# Variants against an arginine-phenylalanine helix

An arginine followed directly by a phenylalanine marks this site: a positive charge beside a broad aromatic ring, on one helix of a YkgJ family cysteine cluster protein from an archaeon. A second helix and two loops complete the surface. The binder is a 90-residue minibinder. Every verdict on binding here comes from a computed interface estimate, and the structures are modelled too; nothing is measured.

Target sequence: MDEDLCQTLSRACDDCHLAGGCCFEARPPLSQKRIDILMENGVSADAIEFVGYKRLRLRQDGFCVLFRDGKCSIHDIKPETCVAGPFTFDIEDDMLQIFLKRESICPMVRFLRANRKAYDALFETSVEKIMDLIRSVPEEEMAQILQIDEPQTDLVAEIRLED

Starting binder sequence: GEYTFSDDPEEREREFRELLRELAGGDAGAVSKEAIRAFMERHREYFSDDEFELFEILLDDEDQVFDVLFFLFQFAVTNGLIDDFVELLQ

This is the structural model for those sequences.
């Protein structure tokens, strides 16, 4: 397995023009820390809404408000759940559960499953970013985030959240 | 026109093969790597540099060609290129 393939796959996931599919109905939750970063980089407060937790809004056509010209306009500073890409999470008791989107909604998952080094690298990054979000979001808001269903995913890992 | 596929990989592959036959008018023979590359080159502006590089690498692997074709189909749906994708099957 060439390291070039693993790196190229990871970058293609970050630059994916099918991100319009990933950015359709995508309402990433935001910590205040992430909001501060976004606003320091020119994102208007109008892009953010509070619905029991803070998240990016959607446009009238169902795409994320920051999806412009066929791509994410904040790619370099995108929210933690967006960096986690095809990996999603839930928390049950003291366990962080990591799920992977099915290939039907994220086609890049097929290539990730076939390329172990690329899979492991993205998984490690995704867990790190998910943990960053969990540590940064108030418990009341996290409780609301965890109410969101993710029906087209499969459980791939469980990680104990002990200190 | 939305296209939906099963979450089961084997069923999805069968569904996509059937769809390819329908799009090709009943005979979707083996799609060559050269035809896929030509499609990508014709629509180069629709691919990021990273996507293009990735697919070039994957097409050198015969086991990945069908999955690249499935990805390109979804790409074509997203970007309104279905008619050009169908020409790939000819």

In the target, the pair is Arg110 and Phe111, with Pro107 and Met108 just before them. The facing helix offers Leu5, Thr8, Leu9, Arg11 and Ala12, then Asp15 at its end; Cys16, His17 and Leu18 follow in a loop. Each variant is compared with the current lead, at first the starting binder.

## Variant 1

The predicted outcome of aspartate 7 to asparagine, glutamate 53 to lysine and aspartate 67 to glutamate, for engagement of the target, is a loss. The edits are dropped. Binder residue 7 is in a loop, 53 in helix 3 and 67 in helix 4. The first edit removes a negative charge, the second reverses one, and the third keeps the charge on a longer side chain. Neither the lead nor the variant is placed reliably on the target, so no contact explains the result.

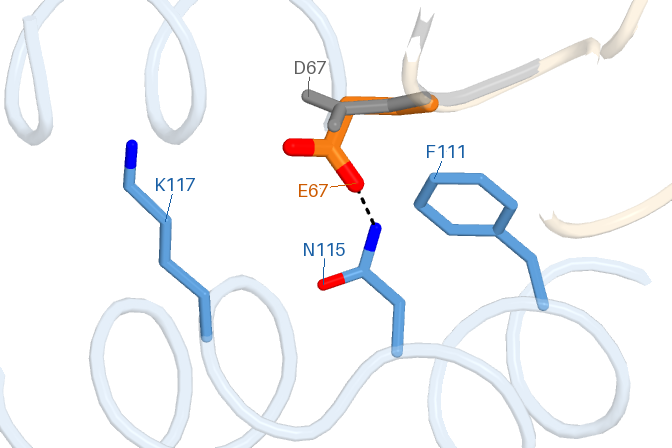
Aspartate 67 to glutamate, with the old side chain gray, the new one orange and target residues Phe111, Asn115 and Lys117 blue; the old binder is laid onto the new pose. Here and below, any dashes link polar atoms that lie close in one sampled model; the discussion ignores those that don't recur across predictions.

## Variant 2

Interface prediction for arginine 14 to glutamate, aspartate 50 to arginine and aspartate 67 to leucine: likely worse than that of the current lead. The lead stays as it was. These binder positions lie in helices 1, 3 and 4. Two edits reverse a charge and the third swaps a charge for a greasy side chain. Again there is no dependable pose before or after, so the cause stays open and the edits cannot be told apart.

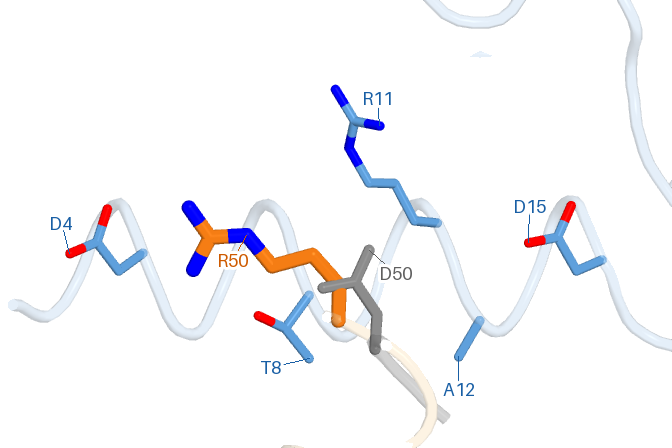
Aspartate 50 to arginine, near target residues Asp4, Thr8, Arg11, Ala12 and Asp15.

## Variant 3

Note: arginine 12 to asparagine, leucine 58 to phenylalanine and phenylalanine 75 to threonine are together expected to weaken the complex with the target. None is kept. In helix 1 the binder gives up a positive charge, in helix 3 it gains an aromatic ring, and in helix 4 it trades a ring for a small polar group. With no trustworthy placement of either design, the contacts offer no reason.

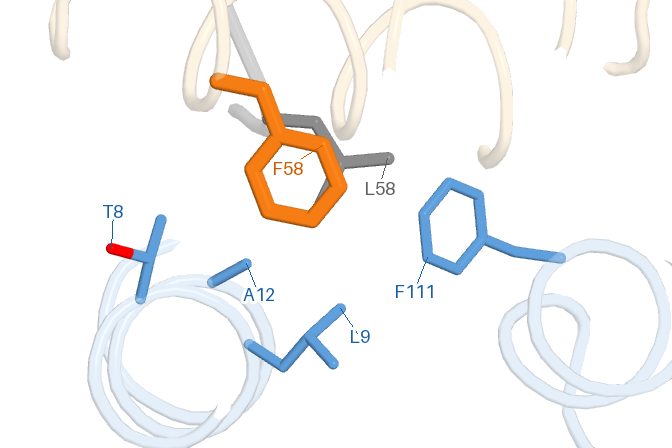
Leucine 58 to phenylalanine, near target residues Thr8, Leu9, Ala12 and Phe111, with the old binder laid onto the new pose.

## Variant 4

The variant with glutamate 51 to isoleucine, aspartate 67 to proline and threonine 78 to glutamine, set against the current lead, is a stronger predicted binder of the target. All three edits carry forward.

The lead had no reliable pose; this variant has one. Ile51, in helix 3, rests against the target's Ala12. Pro67, in helix 4, meets Arg110 and Phe111. Gln78, also in helix 4, touches Leu18 and Ala19, and its side chain hydrogen-bonds to the backbone of His17 and Ala19. A likely factor is that uncharged side chains replace two acids beside largely nonpolar surface, but the three edits share the credit.

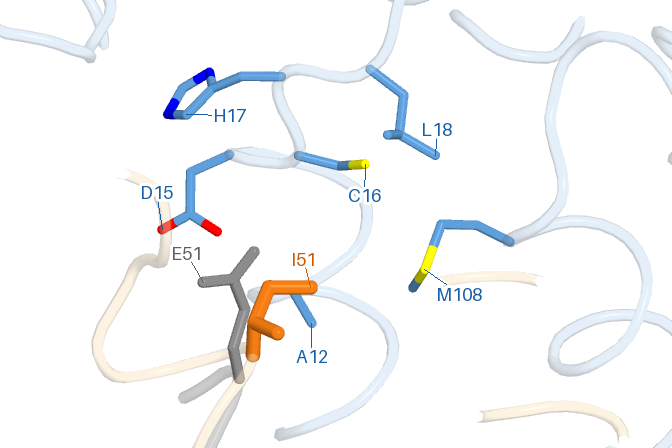
Glutamate 51 to isoleucine, near target residues Ala12, Asp15, Cys16, His17, Leu18 and Met108.

## Variant 5

On this prediction, arginine 12 to valine, valine 68 to isoleucine and glutamine 74 to alanine would together make binding weaker. The edits are set aside.

In the lead, binder Arg12 pairs with the target's Glu103, though it also sits near the like-charged Arg110. Val68 only grazes Phe111. Gln74 touches Pro107, and its side chain hydrogen-bonds to the backbone of Ser104. The variant has no reliable pose. Valine cannot form the salt bridge, nor alanine's side chain the hydrogen bond, which may contribute; the group does not show which edit matters.

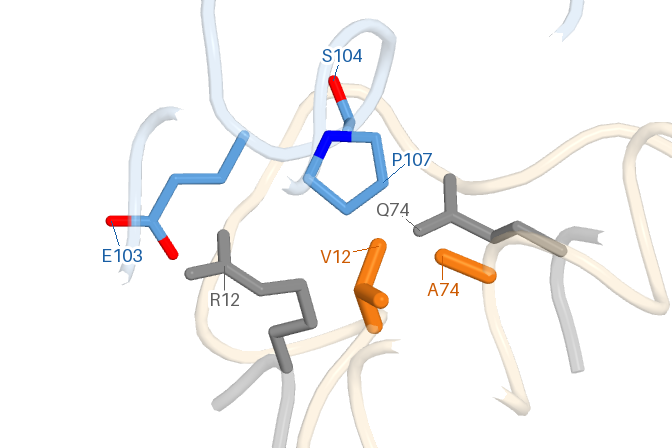
Arginine 12 to valine and glutamine 74 to alanine, near target residues Glu103, Ser104 and Pro107, with the variant laid onto the earlier design's pose.

## Variant 6

The predicted outcome of aspartate 50 to asparagine, for engagement of the target, is no real change. The lead keeps Asp50.

This helix 3 residue touches the target's Arg11, Ala12 and Asp15. As aspartate it forms a salt bridge with Arg11 but lies close to the like-charged Asp15. As asparagine it hydrogen-bonds to both side chains instead. Losing an attraction and a repulsion together may roughly cancel. Elsewhere, Gln78 loses its hydrogen bond to the backbone of Ala19.

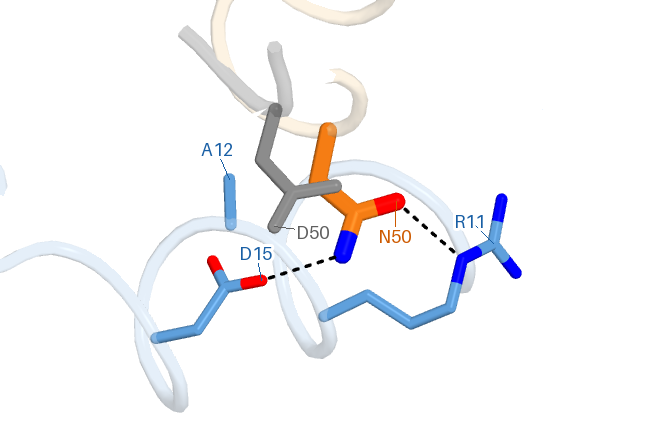
Aspartate 50 to asparagine, near target residues Arg11, Ala12 and Asp15.

## Variant 7

Interface prediction for aspartate 50 to asparagine, leucine 54 to phenylalanine and glutamine 74 to glutamate: likely better than that of the current lead. All three edits carry forward.

Leu54, in helix 3, touched the target's Leu9 and Ala12. Phe54 reaches those two and also Leu5, Thr8, Met108 and Phe111. Asn50 hydrogen-bonds to Arg11 and Asp15. Glu74 exchanges its predecessor's contacts at Ser104 and Pro107 for a salt bridge with Arg110. The pose also shifts, costing Asp7 its salt bridge with Arg102. The larger ring at 54 plausibly helps by covering more nonpolar surface. Asparagine 50 alone was neutral, so the gain lies with the other edits or the combination.

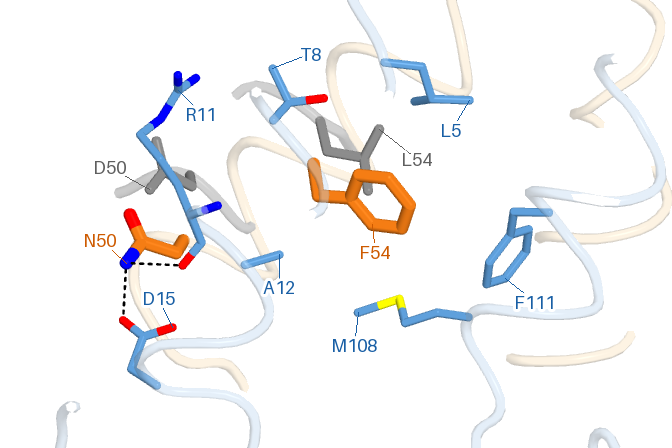
Leucine 54 to phenylalanine and aspartate 50 to asparagine, near target residues Leu5, Thr8, Arg11, Ala12, Asp15, Met108 and Phe111.

## Variant 8

Note: leucine 58 to valine with valine 68 to isoleucine is expected to leave the complex with the target about unchanged. Neither edit is kept.

Leu58, in helix 3, touches the target's Leu5 and Phe111; the shorter valine keeps only Phe111. In helix 4, residue 68 meets Phe111 either way. All these side chains are nonpolar, which probably limits the effect.

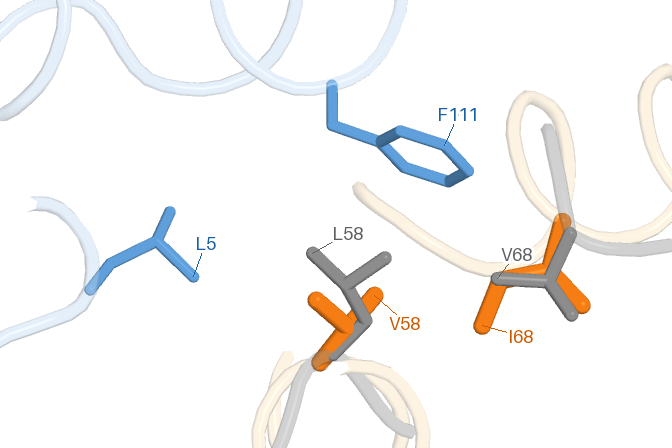
Leucine 58 to valine and valine 68 to isoleucine, near target residues Leu5 and Phe111.

## Variant 9

The tyrosine 46 to isoleucine variant, set against the current lead, is a weaker predicted binder of the target. Tyr46 stays.

This helix 2 tyrosine has no steady target contact in the lead, while Ile46 gains a backbone hydrogen bond to His17. Elsewhere, Arg12 loses its salt bridge with Glu103 and Gln64 its hydrogen bond to the backbone of Phe111. Those losses may contribute, but the contacts at position 46 itself do not explain the result.

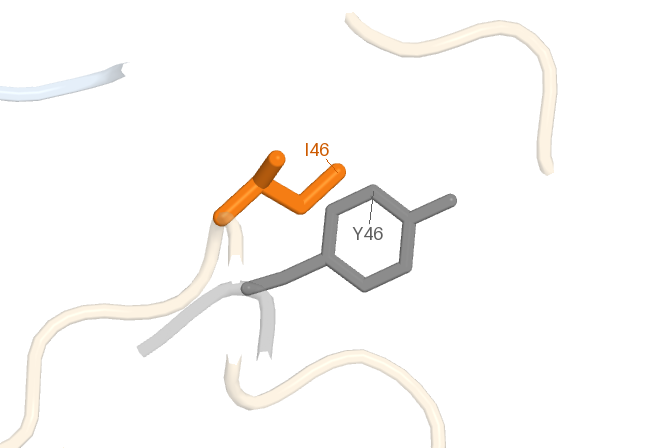
Tyrosine 46 to isoleucine, with the old binder laid onto the new pose and no target residue close enough to be drawn.

## Variant 10

On this prediction, aspartate 49 to histidine, asparagine 50 to phenylalanine and phenylalanine 70 to tryptophan would together make binding much weaker. All three are dropped.

In the lead, Asp49 lies at the margin of Asp15, Asn50 hydrogen-bonds to Arg11 and Asp15, and Phe70, in helix 4, rests on Arg110. The variant has no reliable pose. Phenylalanine's side chain cannot replace asparagine's hydrogen bonds, a possible factor, though the edits are not separated.

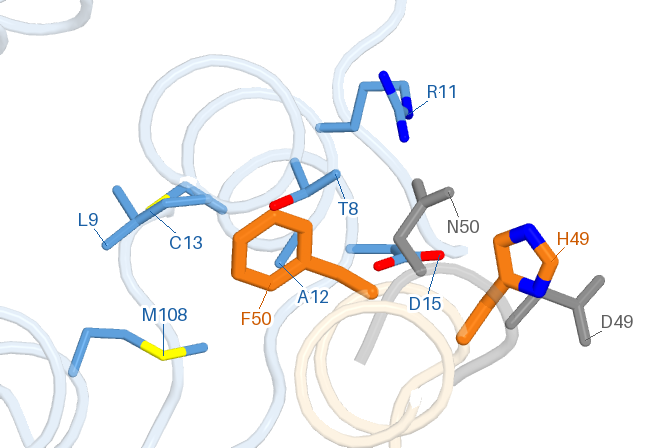
Asparagine 50 to phenylalanine and aspartate 49 to histidine, near target residues Thr8, Leu9, Arg11, Ala12, Cys13, Asp15 and Met108, with the variant laid onto the earlier design's pose.

## Variant 11

The predicted outcome of asparagine 50 to aspartate, isoleucine 57 to methionine and glutamine 64 to glutamate, for engagement of the target, is a large loss. The lead is unchanged.

Before the edits, Asn50 bonds to Arg11 and Asp15, Ile57 touches Thr8, and the side chain of Gln64, in helix 4, hydrogen-bonds to the backbone of Phe111. Afterward no pose is dependable. Aspartate and asparagine at 50 scored alike in an earlier lead, so position 50 is not an obvious culprit, and the group leaves the cause open.

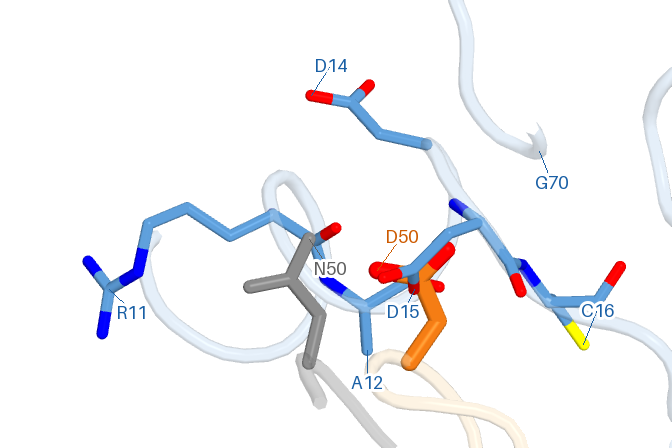
Asparagine 50 to aspartate, near target residues Arg11, Ala12, Asp14, Asp15, Cys16 and Gly70, with the variant laid onto the earlier design's pose.

## Variant 12

Interface prediction for phenylalanine 71 to tyrosine: likely better than that of the current lead. Tyr71 carries forward.

In helix 4, Phe71 touches the target's Leu18, Pro107 and Phe111. Tyrosine keeps all three and adds Cys16. Asp7 regains its salt bridge with Arg102, while Ser48 and Asn50 lose hydrogen bonds at the other end. The ring is retained and a polar hydroxyl added, which may suit this mixed surface.

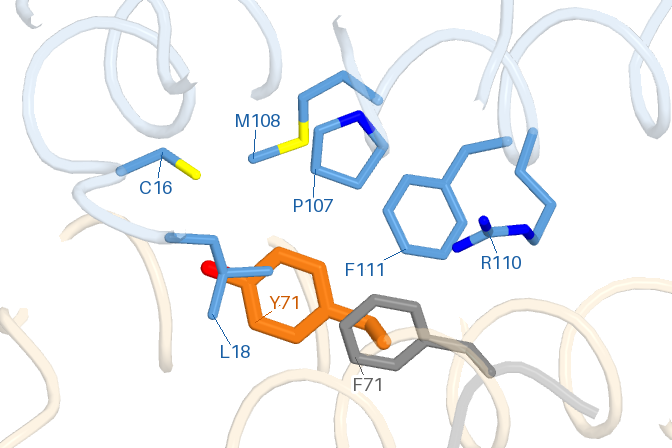
Phenylalanine 71 to tyrosine, near target residues Cys16, Leu18, Pro107, Met108, Arg110 and Phe111.

## Variant 13

Note: tyrosine 71 to glutamine is expected to strengthen the complex with the target. Gln71 replaces Tyr71 in the lead.

Glutamine keeps Pro107 and Phe111 but gives up Cys16 and Leu18. Elsewhere, Glu13 gains a salt bridge with Arg110 and Ser48 a hydrogen bond to the backbone of Asp15, while Arg12 loses its link to Glu103. Contacts at 71 shrink, so they do not explain the gain; the new polar contacts elsewhere may.

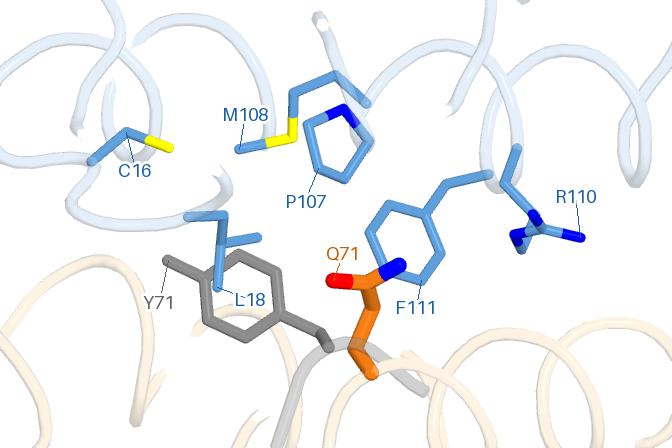
Tyrosine 71 to glutamine, near target residues Cys16, Leu18, Pro107, Met108, Arg110 and Phe111.

## Variant 14

The glutamine 64 to leucine variant, set against the current lead, is a far weaker predicted binder of the target. Gln64 stays.

Gln64 touches Phe111 and its side chain hydrogen-bonds to that residue's backbone. Leu64 touches Ala114 instead, and Phe55 loses Leu18. Leucine's side chain cannot hydrogen-bond, the likeliest reason for the drop.

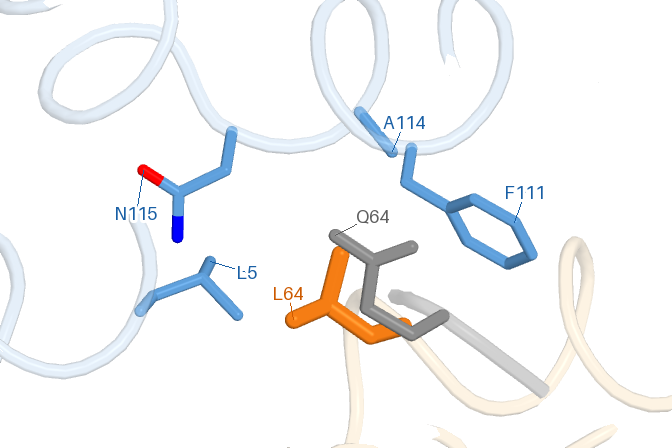
Glutamine 64 to leucine, near target residues Leu5, Phe111, Ala114 and Asn115.

## Variant 15

On this prediction, phenylalanine 70 to alanine with phenylalanine 75 to methionine would make binding stronger. Both edits carry forward.

Both positions are in helix 4. Ala70 still touches Arg110 despite its small size, and residue 75 has no steady target contact before or after. Gln71 now reaches Leu18 and hydrogen-bonds to Arg110. Removing the bulky ring at 70 may make room for this, but the two edits are not separated.

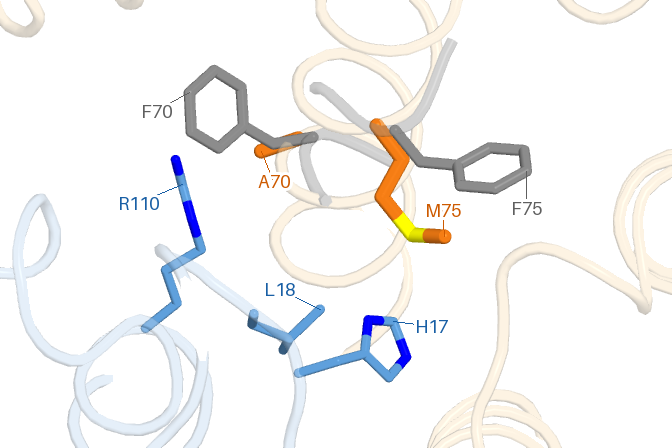
Phenylalanine 70 to alanine and phenylalanine 75 to methionine, near target residues His17, Leu18 and Arg110.

## The final design

The last lead is the overall best, predicted to be far better than the start, with a confidently modelled interface.

Final binder sequence: GEYTFSDDPEEREREFRELLRELAGGDAGAVSKEAIRAFMERHREYFSDNIFEFFEILLDDEDQVFPVLAQLFEMAVQNGLIDDFVELLQ

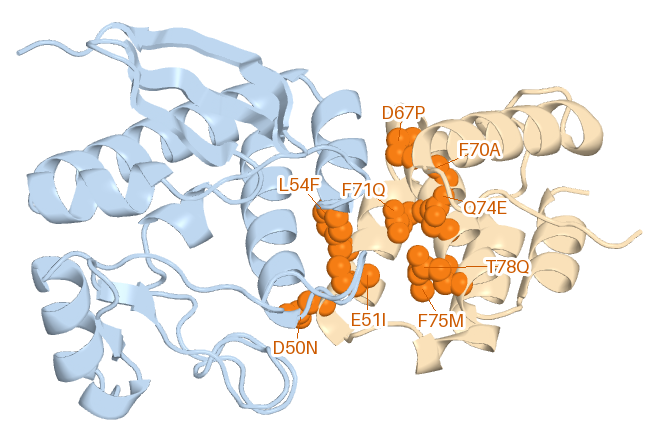
The whole final complex, target pale blue and binder pale orange, with the side chains that differ from the start as orange spheres.

## What this target wants from a binder

The predictions favor a nonpolar core from helix 3. Phe54 spans Leu5, Leu9, Ala12, Met108 and Phe111, and Ile51 covers Ala12 through Leu18; both arrived in groups, so their individual shares are uncertain. Position 58 tolerates leucine or valine against Phe111.

Around that core, polar side chains matter. Position 64 has the clearest evidence: keep glutamine, which bonds to the backbone of Phe111, and avoid leucine. Position 50 accepts asparagine or aspartate beside Arg11 and Asp15; arginine and phenylalanine appear only in losing groups. At 71, tyrosine improves on phenylalanine and glutamine on tyrosine, so polarity is favored near Arg110.

Proline 67 and alanine 70 both touch Arg110 in the final model, but each came with other edits. Keep Tyr46, though its contacts do not fully say why. Above all, the predictions advise against giving up a hydrogen-bonding side chain at 64 for a greasy one: more nonpolar surface is not always better here.